Antibody swaps at the surface of a ferredoxin

The antibody fragment covered a mixed surface on a ferredoxin from Clostridiaceae: an acidic helix, neighbouring strands and loops with small hydrophobic residues, and a patch of lysine and arginine. All structures were generated by a model, and their effects on binding were computed rather than measured.

Target: MKLSIEIANMKTNKDINNVKYAITVKEGILACEVKEKRVVSIVFDNYSLTKDDIIDAIEENGYIVTNVL

Starting antibody: VH: EVQLVESGPALVKPTQTLTLTCSFSGFSLNTRGLAISWIRQPPGKALEWLALITLGNKATYITYSSSLKTRLTISKDTSKSQVVLTMTNMDPVDTATYYCARQVFSSLASDWYLDLWGRGTLVTVSS VL: QPVLTQPPSASGTPGQRVTISCSGSSSNIGSFGVSWYQQVPGTAPKLLIYGDNNRASGVPDRFSGSKSATSASLAISGLQSEDEADYYCAAEDSSDDDAAVFGGGTKLTVL

Computed backbone of the complex, before any changes:
């Protein structure tokens, strides 16, 4: 399953690395990359993870989700 | 009506700690991408951004000016609709008008900007 | 020194068009949107433009913004005496955690 998330305070390389780490430590993540400004793109196994699980992981690490694309 | 009002001392002595309060009203705190920033302006000089704190119900995000971060602390009390800025070790060069402002994120622009400003409060640092 | 460079002053006569430049780098203007603020002497700044070229609510359409590479421009057409103010550009910078970096400001005089 594919998911793209806009994160308003993801700006520096440190932010990108922090967001990627928060997502990829979860079991069921297949791919995670940032190709556009403030947007992370994720491929995940939706039998083991939900969209809300991924969004919660981002927000719990202090990042602001403003859109799901 | 959306309002932001700064309060704090007009006069501070060198080495003292400045505490400023931003009281805000008239807008929902449930909107994502909503923050309060502090900006200062020395007399006759340019604007300088100091700190940001988010107002949302999820985890709080805080960031500080890279040049001043060791002197700044920002906190909020959303039940009182207040944000507090503390700046340590004040010096005469810190004399400025201090503004609080609402900083918002627009998904359309994919960008942050300061859409509403308080009237400012002048803080003079003198011996 | 401000991260973003603006001319310290500009001038025009009523009815004319004036532009104010804002020079930055690939880490700020080249990567993030530019906002513009008007400050009438003795008052707080007011948002004019955000995201390079979007006018804030209530801002007349004679104010416009544009960007090319690492330089931004605020244009004011049909200049009026009430436009006499200081103008600041601002943007984020990818090299630090600052939520905004400001230009040095431009004092616009209406002759």
């Amino acid at each position: 399953m594919k998911l793209s998330i806009e994160i308003a305070n993801m700006k520096t390389n440190k932010d990108i690395n922090n967001v990627k780490y928060a997502i990829t430590v979860k079991e069921g993540i297949l791919a995670c990359e940032v190709k556009e400004k403030r947007v992370v793109s994720i491929v995940f196994d939706n039998y083991s993870l939900t969209k809300d699980d991924i969004i919660d992981a981002i927000e719990e690490n202090g990042y602001i989700v403003t859109n799901v694309l | 009506e959306v309002q932001l009002v700064e309060s704090g001392p007009a006069l501070v002595k060198p080495t003292q700690t400045l505490t400023l309060t931003c009281s805000f009203s008239g807008f929902s705190l449930n909107t994502r991408g909503l923050a309060i920033s502090w900006i200062r302006q020395p007399p006759g000089k340019a604007l300088e951004w100091l700190a940001l704190i988010t107002l949302g119900n999820k985890a709080t995000y805080i960031t500080y000016s890279s040049s001043l971060k060791t002197r700044l602390t920002i906190s909020k009390d959303t039940s009182k609709s207040q944000v507090v800025l503390t700046m340590t070790n004040m010096d005469p060069v810190d004399t400025a008008t201090y503004y609080c402002a609402r900083q918002v994120f627009s998904s359309l622009a994919s960008d942050w900007y300061l859409d509403l400003w308080g009237r400012g409060t002048l803080v003079t640092v003198s011996s | 020194q401000p991260v973003l460079t603006q001319p310290p002053s500009a001038s025009g006569t009523p009815g004319q068009r004036v532009t104010i430049s804002c020079s930055g780098s690939s880490s700020n203007i080249g990567s993030f949107g530019v906002s513009w603020y008007q400050q009438v002497p003795g008052t707080a700044p007011k948002l004019l433009i955000y995201g390079d070229n979007n006018r804030a609510s209530g801002v007349p359409d004679r104010f416009s913004g544009s960007k090319s590479a690492t330089s931004a421009s605020l244009a004011i057409s049909g200049l009026q005496s009430e436009d006499e103010a200081d103008y600041y550009c601002a943007a984020e910078d990818s090299s630090d955690d600052d939520a905004a970096v400001f230009g040095g400001g431009t004092k616009l005089t209406v002759l």

Numbering ran sequentially along each chain, not by an antibody convention. Initially, heavy-chain Arg32 paired with target Glu59, heavy-chain Phe105 and Trp112 lay against target Ala8, and the light chain met target Lys11, Lys37 and Arg38. Each variant was built from, and compared with, the best design so far, called the working design.

1. With heavy-chain L55I, G56T and A59R, predicted affinity rose. In CDR-H2, Ala59 had only grazed the target, whereas arginine lay against target Glu59 and Glu60, plausibly suiting their negative charge. Positions 55 and 56 made no lasting contact, but heavy-chain Asn57 gained a hydrogen bond to Glu59. All three swaps were kept.

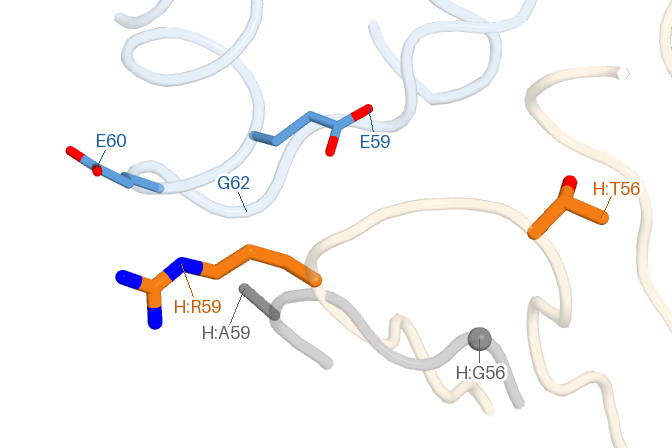
Heavy-chain A59R and G56T near target Glu59, Glu60 and Gly62, with old side chains gray, new ones orange and target residues blue. Each close-up shows one of several predicted models, with close polar atoms joined by dashes; the text goes by what most predictions agree on, which may be fewer bonds.

2. Heavy-chain N57G and D111G were expected to enhance affinity. Gly57 gave up asparagine's hydrogen bonds to target Glu59 and the Val65 backbone, while position 111 still only brushed target Arg38. Contacts did not explain the gain, though glycine may have eased the loop conformations. This became the working design.

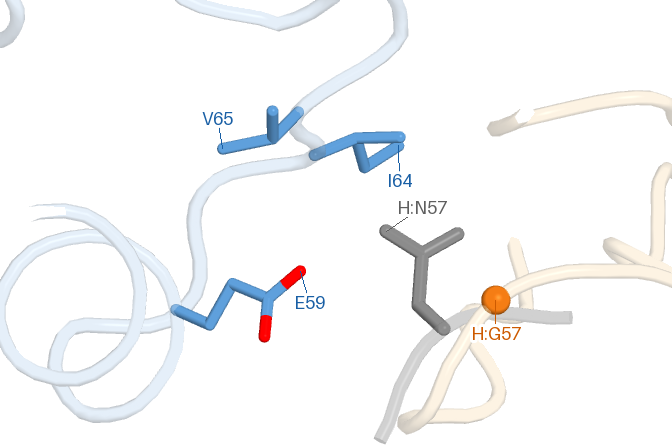
Heavy-chain N57G near target Glu59, Ile64 and Val65.

3. Heavy-chain R59A and G111D with light-chain S94D made a far poorer predicted binder. The model could not place it reliably, leaving no contacts to compare. Each swap removed positive charge or added negative charge, a possible liability against the acidic helix.

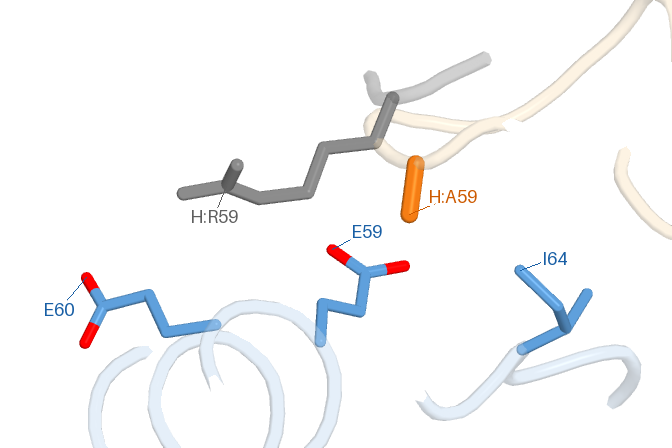
Heavy-chain R59A near target Glu59, Glu60 and Ile64.

4. Predicted affinity held steady after heavy-chain T56G, S110G and W112Y, so the working design stayed. Gly110 preserved the hydrogen bond to target Arg38, which came from the binder's backbone. Tyr112 still covered target Ala8 but lost Ile64, suggesting that a smaller aromatic ring could suffice.

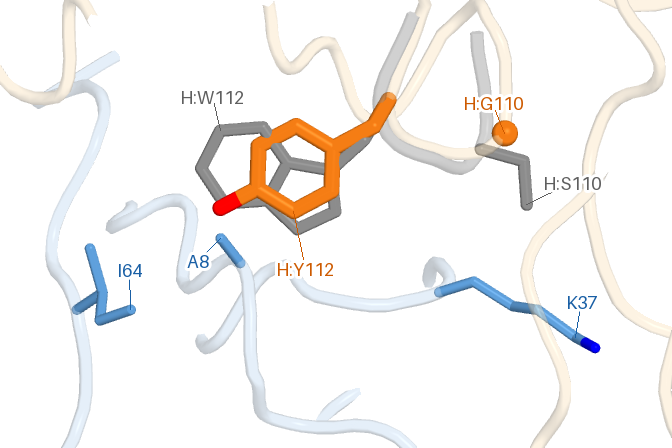
Heavy-chain W112Y and S110G near target Ala8, Lys37 and Ile64.

5. Heavy-chain R32T, T54V and W112Y were expected to reduce affinity. In CDR-H1, Arg32 had formed a salt bridge with target Glu59 and rested on Val65 and Thr66; threonine only hydrogen-bonded to the Thr66 backbone. Val54 still met target Ile64, and W112Y had been tolerated before. Losing Arg32 was thus the likeliest cause, although heavy-chain Arg59 took over the salt bridge.

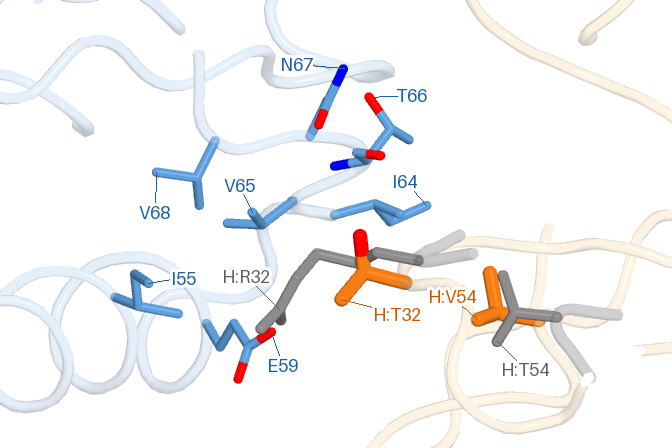
Heavy-chain R32T and T54V near target Glu59, Ile64, Val65 and Thr66.

6. Combining heavy-chain R32T and G111Q with light-chain F32D sent predicted affinity down sharply. Thr32 shifted to target Asn67, and Gln111 made no lasting contact. Light-chain Asp32 formed salt bridges with target Lys37 and Arg38, but phenylalanine's packing against Lys11 and Arg38 was gone. New charge pairs apparently could not repay the combined losses.

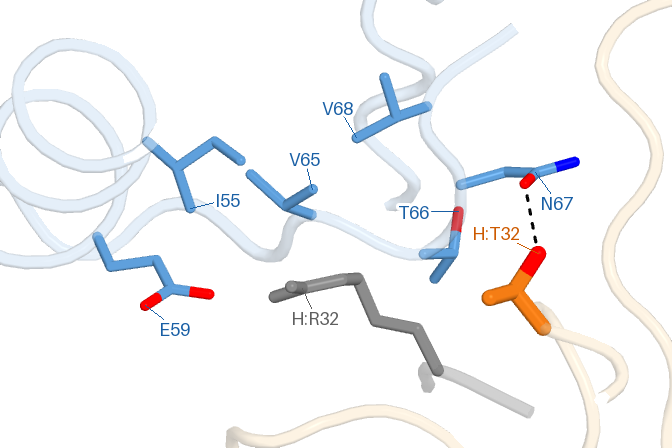
Heavy-chain R32T near target Glu59, Val65, Thr66 and Asn67.

7. The variant with heavy-chain L108F and S110F and light-chain D98G was much less likely to bind, by the model. No dependable complex emerged. The backbones of Ser110 and Asp98 had bonded to target Arg38 and Lys11, respectively; added bulk in CDR-H3 or flexibility in CDR-L3 might have disturbed that arrangement.

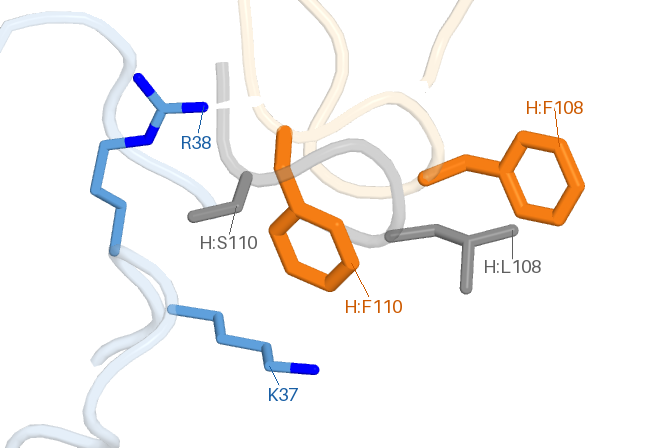
Heavy-chain S110F and L108F near target Lys37 and Arg38.

8. Predicted affinity fell with heavy-chain R32K and G111E. Lysine retained the charge but scarcely reached target Glu59 and Val65, suggesting that arginine's longer reach and flat guanidinium group mattered. Glu111 formed no salt bridge with nearby target Arg38, and heavy-chain Ser107 lost its hold on target Glu6.

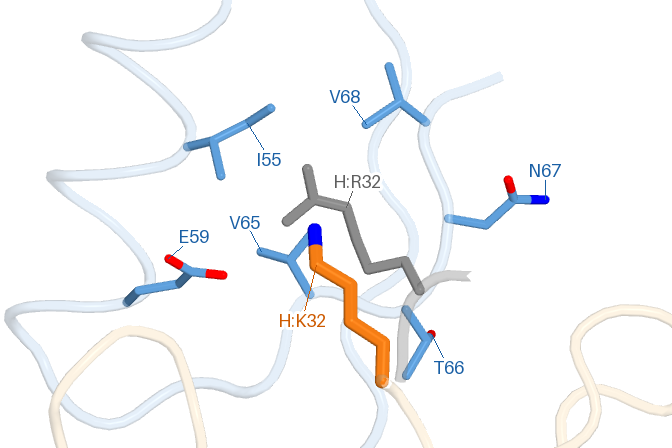
Heavy-chain R32K near target Glu59, Val65 and Thr66.

9. Heavy-chain L108D and Y113I with light-chain D96G gave a better predicted binder. Neither heavy-chain position touched the target steadily, and Gly96 kept its backbone hydrogen bond to target Lys11. Elsewhere, heavy-chain Thr56 and Arg32 gained hydrogen bonds to target Glu59 and the Val65 backbone, respectively, while Ser107 lost its bond to Glu6. The benefit seemed indirect, and all three swaps entered the working design.

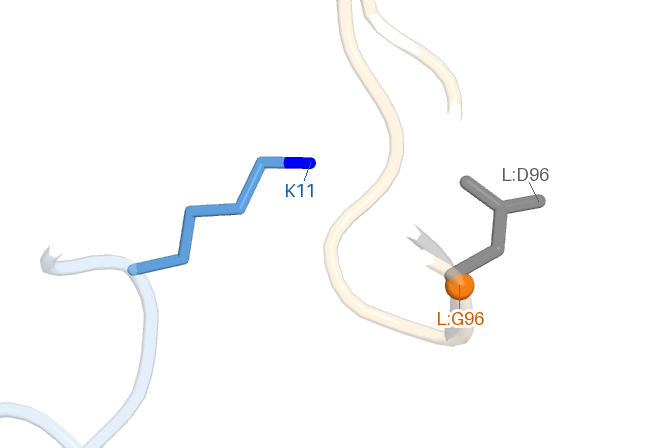
Light-chain D96G near target Lys11.

10. After heavy-chain V104L and light-chain S31G, predicted affinity dropped steeply. Position 104 had no lasting target contact with either side chain, and Gly31 gained a backbone hydrogen bond to target Lys37. However, heavy-chain Arg59 lost a salt bridge to target Asp56, and light-chain Gly96 released Lys11. Leucine may have reshaped CDR-H3 from within.

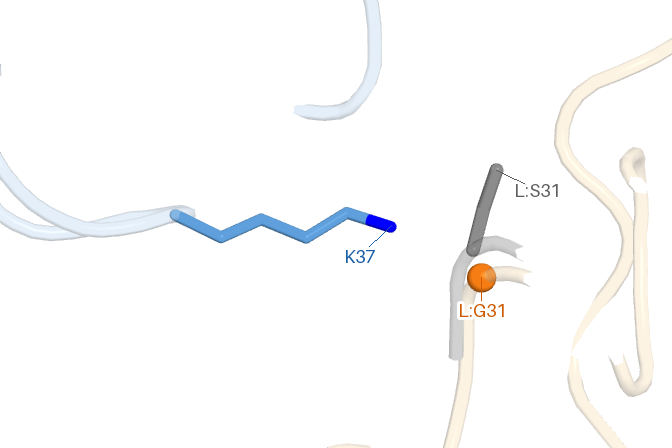
Light-chain S31G near target Lys37.

11. Heavy-chain S107G with light-chain F32Y and G96P was expected to reduce affinity greatly. Position 107 remained marginal, and Tyr32 kept target Arg38 but lost Lys11. Pro96, which has a constrained backbone and no amide hydrogen, no longer bonded to Lys11. Heavy-chain Thr56 also left target Glu59, so the disturbance spanned both chains.

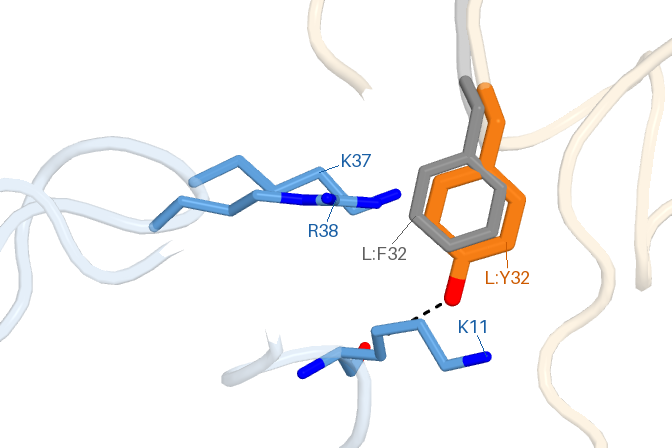
Light-chain F32Y near target Lys11, Lys37 and Arg38.

12. A much poorer predicted binder resulted from heavy-chain W112V with light-chain F32S and S94L. Val112 no longer reached target Ala8, Ser32 left Lys11 and Arg38, and heavy-chain Phe105 lost Glu6 and Arg38. Leu94 did settle against Lys11, but probably could not replace the surface supplied by the aromatic rings.

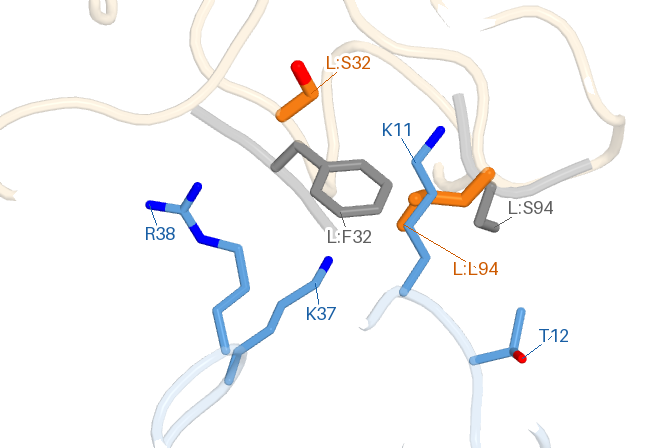
Light-chain F32S and S94L near target Lys11, Thr12, Lys37 and Arg38.

13. Heavy-chain N30S and light-chain S31G left predicted affinity about level, and neither was kept. Neither new residue contacted the target steadily, and light-chain Gly96 again released Lys11. Since S31G was tolerated here, V104L became the likelier cause of the fall in variant 10.

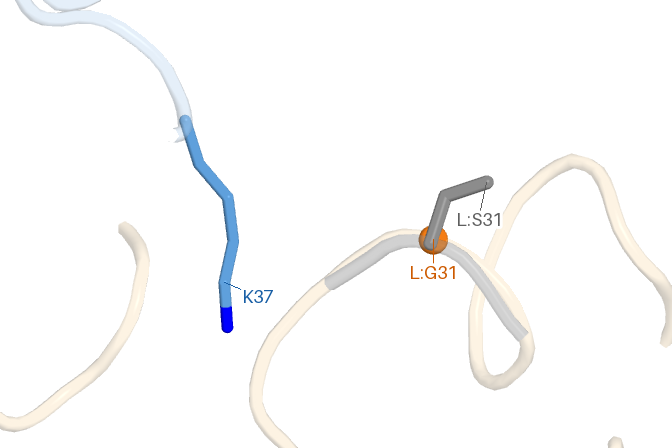
Light-chain S31G near target Lys37.

14. With heavy-chain G57D and R59F and light-chain D97N, binding became far less likely, by the model. Asp57 lost glycine's backbone hydrogen bond to target Glu59, perhaps through charge repulsion, and heavy-chain Thr56 also let go. Phe59 still lay against Glu59 and Glu60 but could not pair with target Asp56. Position 97 only skimmed target Lys11, as before.

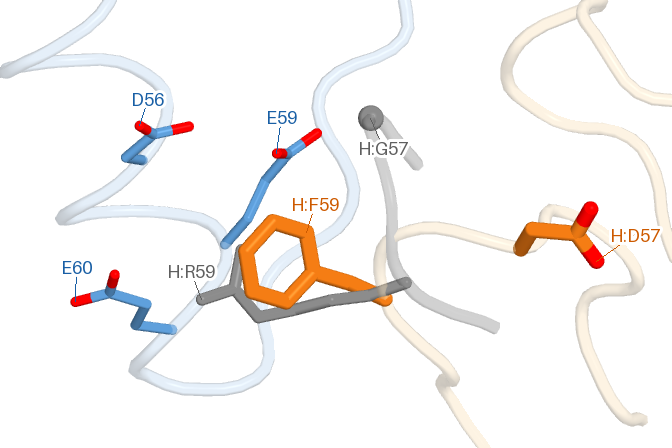
Heavy-chain R59F and G57D near target Asp56, Glu59 and Glu60.

15. Predicted affinity fell markedly with heavy-chain G33I and Y61W and light-chain D97S. Ile33 added packing against target Ile64 and Thr66, but its neighbour Arg32 lost Glu59 and Val65, possibly crowded aside. Trp61 touched target Asn9 and Ile64 without tyrosine's hydrogen bond to Asn9. Ser97 stayed peripheral.

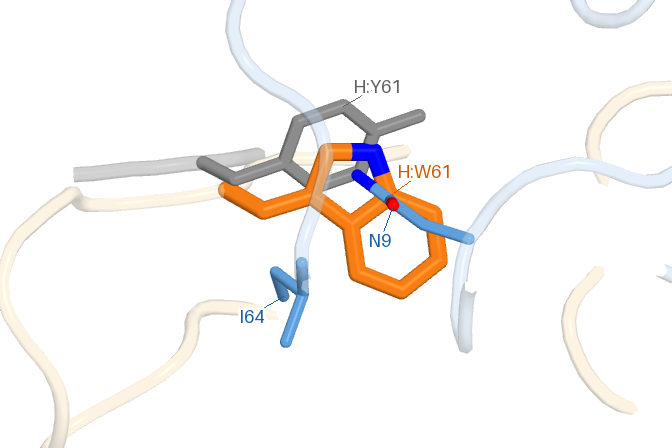
Heavy-chain Y61W near target Asn9 and Ile64, with the old binder laid onto the new pose.

16. Heavy-chain R59N with light-chain S31D and D98Y was about as likely to bind, by the model, and was not adopted. Asn59 lost the salt bridge to target Asp56 and hardly met Glu59 or Glu60. New salt bridges, from light-chain Asp31 to target Lys37 and light-chain Asp97 to Lys11, may have compensated. Tyr98 preserved the backbone bond to Lys11.

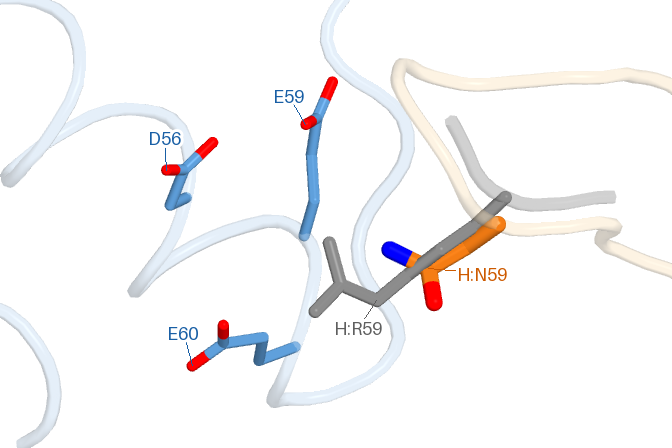
Heavy-chain R59N near target Asp56, Glu59 and Glu60.

Variant 9 was the best overall, a far better predicted binder than the start, with a confidently modelled interface. It carried heavy-chain L55I, G56T, N57G, A59R, L108D, D111G and Y113I, plus light-chain D96G.

Final antibody: VH: EVQLVESGPALVKPTQTLTLTCSFSGFSLNTRGLAISWIRQPPGKALEWLALITITGKRTYITYSSSLKTRLTISKDTSKSQVVLTMTNMDPVDTATYYCARQVFSSDASGWILDLWGRGTLVTVSS VL: QPVLTQPPSASGTPGQRVTISCSGSSSNIGSFGVSWYQQVPGTAPKLLIYGDNNRASGVPDRFSGSKSATSASLAISGLQSEDEADYYCAAEDSSGDDAAVFGGGTKLTVL

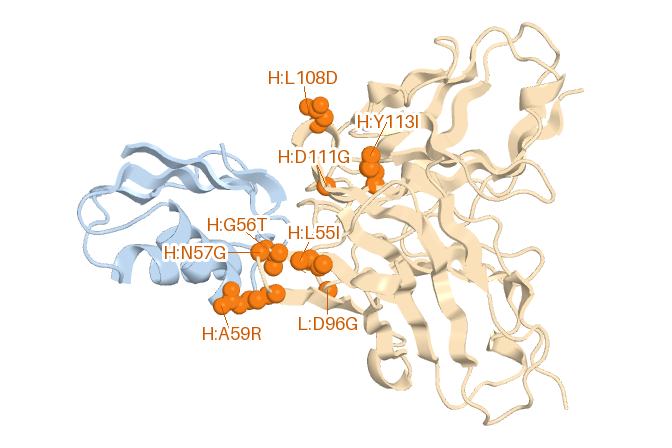
The final complex, with the target pale blue, the binder pale orange and side chains differing from the start as orange spheres.

Because swaps came in groups, the lessons for single positions remained inferences. Against the acidic helix, the predictions favored heavy-chain Arg32, pairing with target Glu59 while covering Val65 and Thr66. Heavy-chain Thr56, Gly57 and Arg59 supported it, though Thr56 and Arg59 could be replaced in some combinations. Across the middle, they favored aromatic side chains: heavy-chain Tyr61 at target Asn9 and Ile64, Phe105 between Glu6 and Thr66, and tryptophan or tyrosine at 112 over Ala8.

At target Lys11 and Arg38, the favored designs kept light-chain Phe32 for packing, Glu92 for salt bridges and a CDR-L3 backbone available for hydrogen bonds. The predictions argued against shortening heavy-chain Arg32 or crowding it, placing acid at heavy-chain 57, enlarging heavy-chain Val104 or Gly111, putting proline at light-chain 96, and trading aromatic rings for small side chains.